# Mutations in a minibinder designed against a DUF4019 domain

The target was a DUF4019 domain-containing protein from Flavobacteriales.

Target sequence: MKKFIIILFGLLLFNNLLAQKHTTKYITEANKIGLEWWNQVNTSEYQKAYNLLSDILKTRFTFNSWKKQISLLMDEYGTFENRSVIDTYFMSEIEGLEDGFYVVIKYRSEYTKTKNHTENLLLKQNDNLKWEIFDFNYEFQNIEVPEKL

Starting binder: METELEKLVKRLAEKFKKLAEDSDDDDEDDFESLLYGAIPIYVERDENGNITRAFYSWFPDPEYIKFLLQ

Co-folded model of the target and the binder:
Amino acid sequence: MKKFIIILFGLLLFNNLLAQKHTTKYITEANKIGLEWWNQVNTSEYQKAYNLLSDILKTRFTFNSWKKQISLLMDEYGTFENRSVIDTYFMSEIEGLEDGFYVVIKYRSEYTKTKNHTENLLLKQNDNLKWEIFDFNYEFQNIEVPEKL
Amino acid sequence: METELEKLVKRLAEKFKKLAEDSDDDDEDDFESLLYGAIPIYVERDENGNITRAFYSWFPDPEYIKFLLQ
């Protein structure tokens, strides 16, 4: 009994370690793609950044229409200064999106016209086990406003 | 009184709307993008209609937007 319980407990620990190793690998790989993508956007390498988008985004946006949208945001933010990762997590599904594996990367960024910007990058694993940019999203920052009294 | 969040959202929404209106591309995909992507901003409102939260996203799926609001 005790030997069988010890062996079963060891199998459970081994399976947990394997699952954690896979999640860590996915996050590491997606993080590299996310930083590469942002570097390309922030240095105006828009064709390279577009090539990293998922196929569904490339179907929704031509390169020119996508470039116009992202460049409008970069003009609004101003000159890029700094970015750091503040959180990452793996999700095996997201409601409302197609089936697949996802990584969310949360960033803190600084631009000359936009400070303490919190932004998210969503990556999805494709059928070739490569990570692609699936969404860029953020909540508009509520900049403190003087009371008008 | 219009909040700073409302001013920002309106300014960006107008810029995106103007960008969509300036498109000369006759591609059917671009036409659908103009209808759905003209304002890639999603807002949450209170019972009085005031904007309380605003989100930018490229993927305008209603269930995904609910996830963003969580």

All structures and outcomes here came from computational prediction, and real binding may differ.

## The binder's outer helices and central strand

Trial 1 introduced E4M, R11H, F55I and Y64W into the starting binder, the first parent. Predicted binding was greatly reduced, and the variant could not be placed reliably. In the parent, binder R11 formed a salt bridge with target E76, while binder Y64 lay against target I94, L97 and L122 and hydrogen-bonded to D135 and N137. Disrupting either arrangement could have contributed.

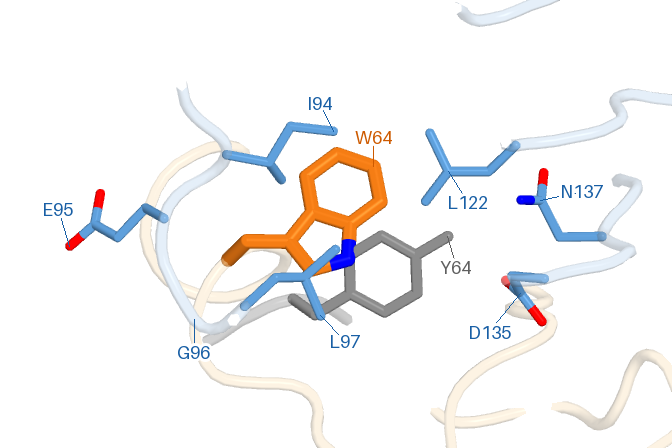
Y64W, superimposed on the parent's pose, near target I94, L97, L122 and D135, with the old side chain gray, the new one orange and target residues blue. Here and below, any dashes link polar atoms that lie close in one sampled model; the text follows the consensus of the predictions, so the two can differ.

In trial 2, S33A, Y56W and E63Q were predicted to impair binding. Binder W56 reached target Y77 but lost the backbone hydrogen bond to Y138, and binder L12 and I41 left target F140. The larger ring may have disturbed the strand pairing, outweighing the removal of a negative charge beside target E95.

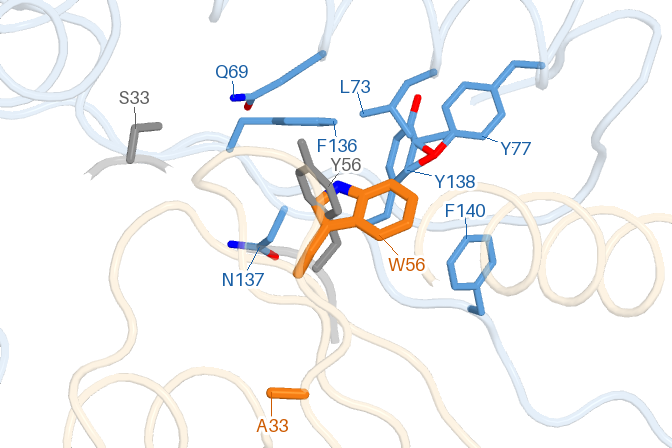
Y56W and S33A, with target L73, Y77, Y138 and F140.

Trial 3 combined R11L, K15S and F59I and ranked lower than the parent. Helix 1 lost its salt bridges to acidic target E76, a likely cost. Binder I59 kept target F134 and D135 but no longer reached R60 or L97.

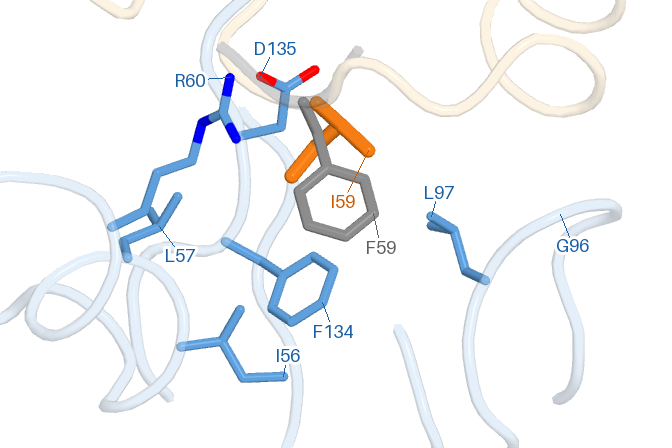
F59I, with target R60, L97, F134 and D135.

With R53H, W58M and E63H in trial 4, predicted binding was reduced. Binder H53 did not maintain the salt bridge to target E139. Binder M58 preserved the backbone hydrogen bond to target D135 but lost the tryptophan's contacts with W37, L53 and W66.

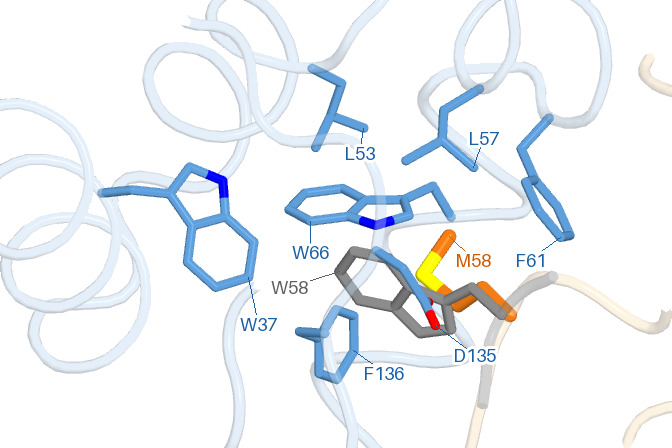
W58M, with target W37, L53, F61 and W66.

The trial 5 mutations, I41V, Y56N and Y64M, ranked lower and gave no dependable binding pose. In the parent, binder I41 and Y56 both touched target F140, and Y56 also covered L73, F136 and Y138. A small, polar asparagine was probably a poor partner for this hydrophobic surface, while methionine could not replace the hydroxyl of binder Y64.

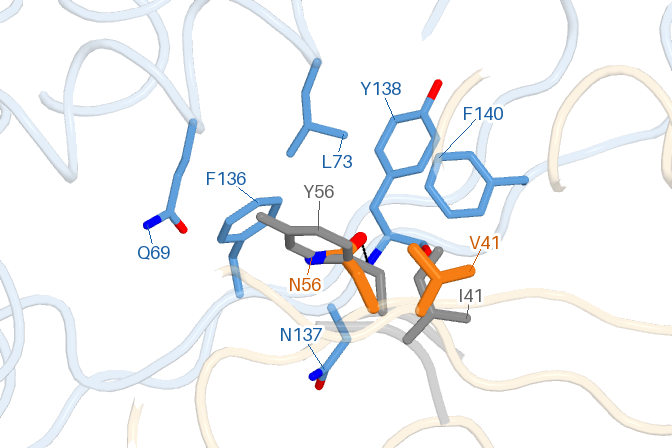
Y56N and I41V, with target L73, F136, Y138 and F140.

Trial 6 tested W58F, Y64F and F67R, which were predicted to impair binding. Lacking a hydroxyl, binder F64 lost the hydrogen bonds to target D135 and N137. Binder R67 traded hydrophobic contact with target M91 and I94 for a hydrogen bond to the E95 backbone, and binder F58 fell short of target W37 and L53. The starting binder remained the parent.

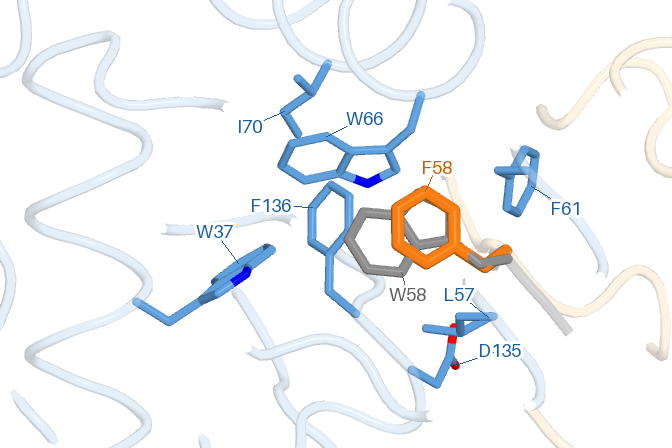
W58F, with target W37, L57, F61 and W66.

R11L, R53T, A54L and F55L, in trial 7, ranked lower. Binder L54 kept the backbone pairing with target F140, and binder L55 still rested on target E139. The more likely cost was the loss of the arginine salt bridges to target E76 and E139.

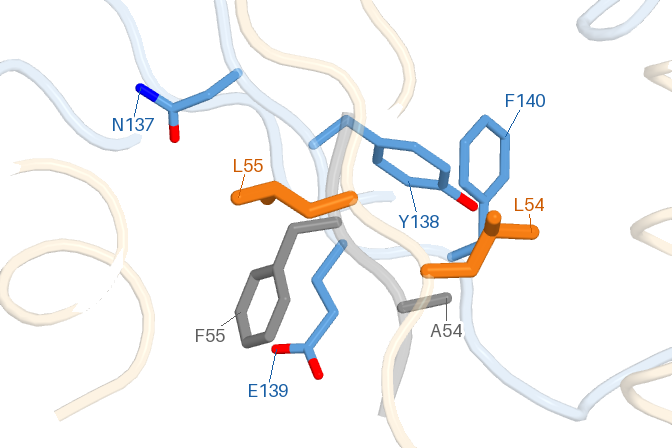
A54L and F55L, with target E139 and F140.

## Helix 2 and the surface around target F61

Trial 8 introduced D29R, S33A and W58Q. Predicted binding improved, and the variant became the parent. Binder Q58 gave up several of the tryptophan's hydrophobic contacts but kept the backbone bond to target D135 and added a hydrogen bond to Q69. Helix 2 also engaged: binder R29 hydrogen-bonded to the target T59 backbone, and binder A33 met target F61. S33A had made no such contact in trial 2, so its role probably depended on the accompanying mutations.

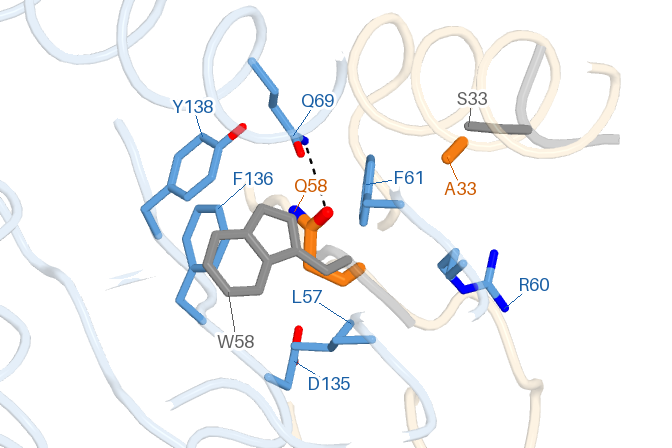
W58Q and S33A, with target F61, Q69, D135 and F136.

In trial 9, L34F, I39P and F59L were predicted to impair binding. Binder F34 touched target Q69 as leucine had, P39 stayed clear of the target, and binder L59 lost target I56 and R60. The backbone bond between binder T52 and target N142 also disappeared. Proline might have strained its loop, but the contacts did not identify a single cause.

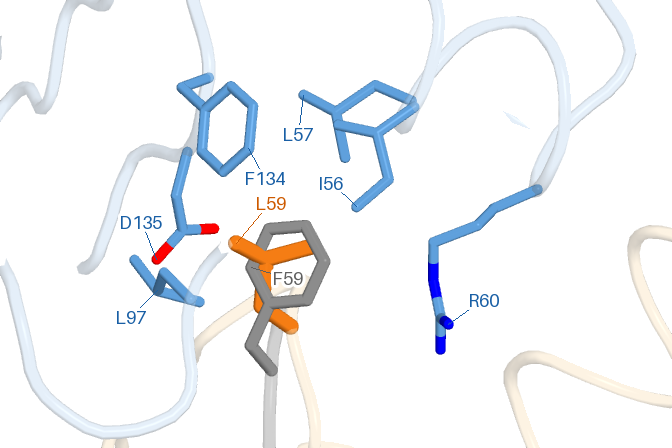
F59L, with target I56, L57, R60 and F134.

Trial 10 combined L34F, G37L and I41T, ranked higher and supplied the next parent. Glycine had only grazed target Q69, whereas binder L37 settled against both F61 and Q69, and binder F34 extended to target S65. Binder T41 made no persistent contact. Leucine plausibly filled empty space and stabilized helix 2, although its effect was not isolated.

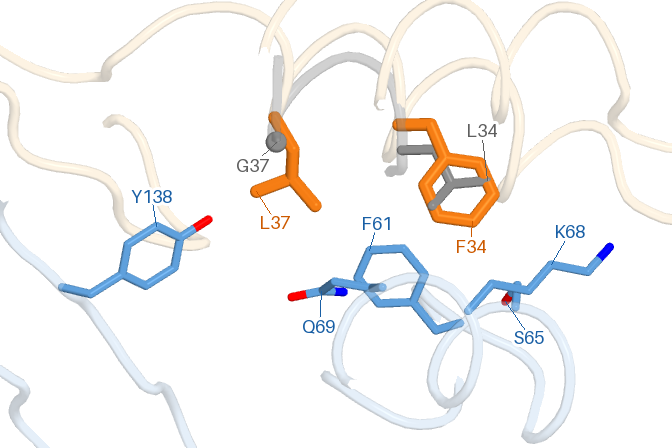
L34F and G37L, with target F61, S65 and Q69.

## The loop after strand 2 and the outer helices

L5I, L8I and F59Y left predicted binding essentially unchanged in trial 11, and the parent was retained. Binder I5 and Y59 reproduced the earlier contacts, while binder I8 lost target E76 but stayed on F140. The added hydroxyl found no hydrogen-bond partner on the target.

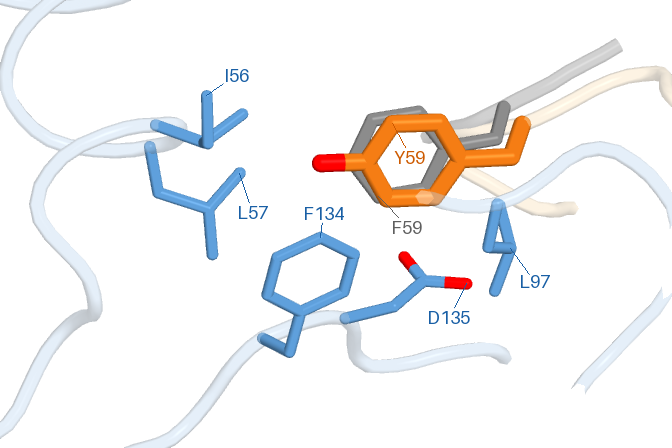
F59Y, with target I56, L97, F134 and D135.

Trial 12 made L5V, F59L, D61N and E63D. These were predicted to improve binding and were carried forward. Binder V5 preserved contact with target F140, Q141 and N142, binder L59 lost target L97, and binder P60 gained target R60. Binder D63 no longer sat beside target E95, which, together with neutralizing binder D61, may have eased charge repulsion. F59L had also appeared in the lower-ranked trial 9, so leucine could not be credited by itself.

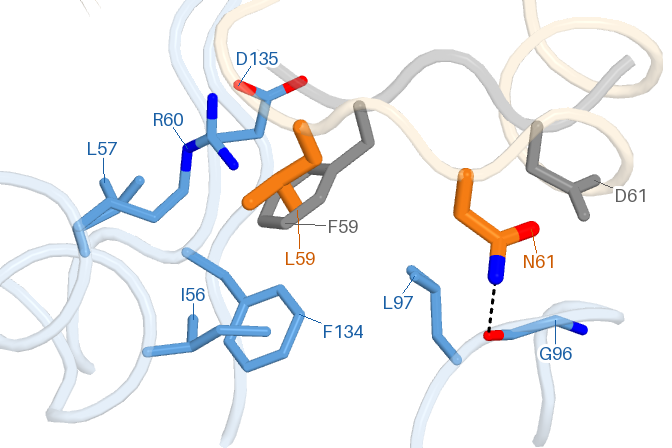
F59L and D61N, with target I56, G96, L97 and F134.

For E4L, V5I and F67L in trial 13, predicted binding was reduced. Binder I5 lost target N142, L4 made no lasting contact, and binder L67 still touched target M91. Binder Q58 also left target F61. These small shifts offered no clear explanation.

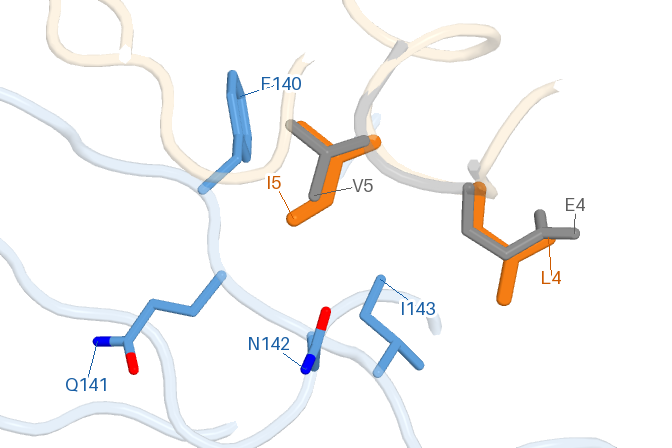
V5I and E4L, with target F140, Q141 and N142.

Trial 14, comprising K15A, Y56W and P60L, ranked far lower. Binder A15 lost the salt bridge to target E76, and binder Y64 lost its hydrogen bond to target D135. Binder W56 kept the strand pairing this time, but binder L12 again left target F140, as in trial 2. Binder L60 still touched target R60, though removing proline may have loosened the loop.

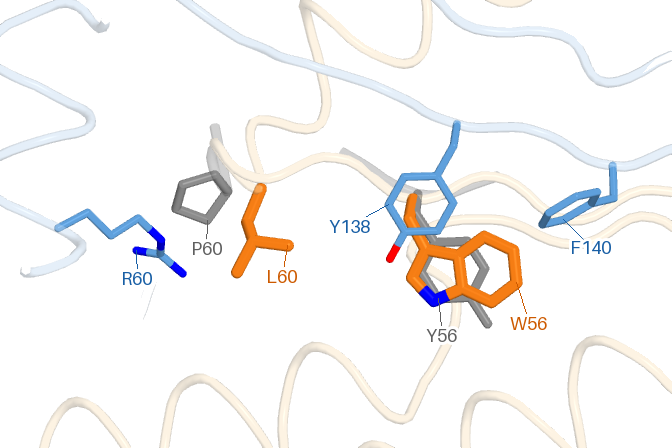
Y56W and P60L, with target R60, Y138 and F140.

In trial 15, R11M, R29Q, S57A and Y64H were predicted to impair binding. Binder M11 touched target E76 without pairing with its charge, and binder Q29 lost the bond to the target T59 backbone. Binder H64 hydrogen-bonded to target D135 and N137 but lost L97, and binder A57, like serine, made only marginal contact. Losing the arginine interactions was a plausible cost.

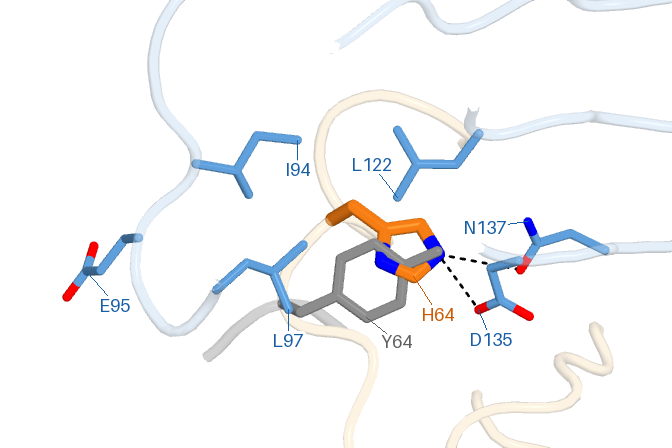
Y64H, with target L97, L122, D135 and N137.

Trial 16 introduced R29D, Q58F and L59F, and predicted binding was sharply reduced. Binder D29 lost the bond to the target T59 backbone, and binder F58 could not hydrogen-bond to target Q69. Both phenylalanines gained contact with target L57, but binder L37 left target F61. Added hydrophobic bulk apparently did not compensate for the lost polar contacts.

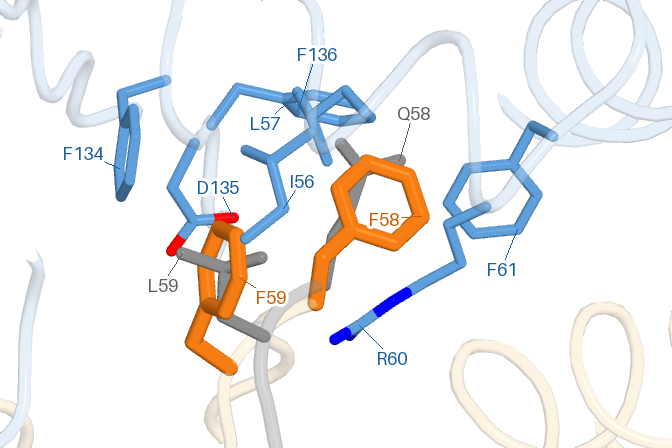
Q58F and L59F, with target L57, F61, F134 and F136.

## The whole interface

The best design came from trial 12 and also carried the mutations of trials 8 and 10. It ranked far higher than the starting binder, with a confidently predicted interface.

Final binder: METEVEKLVKRLAEKFKKLAEDSDDDDERDFEAFLYLAIPTYVERDENGNITRAFYSQLPNPDYIKFLLQ

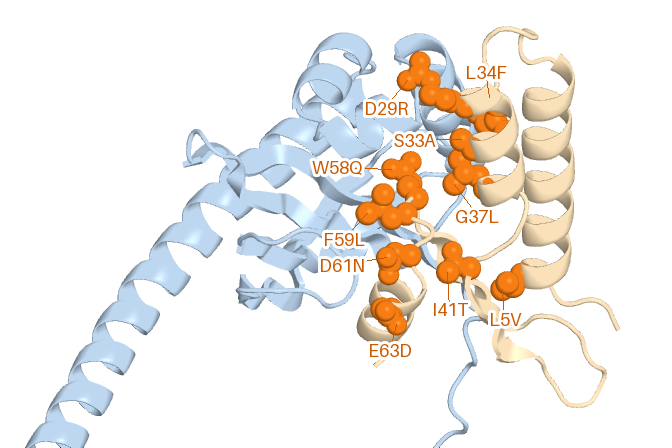
The final complex, with the target pale blue, the binder pale orange and side chains that differ from the start as orange spheres.

The predictions favored a binder strand paired through T52, A54 and Y56 with the backbone of target N142, F140 and Y138. Hydrophobic binder V5, L8, L12 and Y56 covered target F140, while F16 and L19 covered target L72. Positive side chains suited the target's acids, with binder R11 and K15 at E76 and binder R53 at E139. Binder Y64 offered both a ring for target I94, L97 and L122 and a hydroxyl for D135.

Around target T59, F61 and Q69, the favored combination was arginine at binder position 29, alanine at 33, leucine at 37 and glutamine at 58. Binder position 59 accommodated leucine, phenylalanine or tyrosine against target F134.

The predictions argued against removing the salt bridges, replacing binder Y56 or Y64, or exchanging binder R29 and Q58 for residues that lost their hydrogen bonds. A close approach between a binder acid and target E95 may also be worth avoiding. Because every trial combined mutations, these preferences remained inferences about individual positions.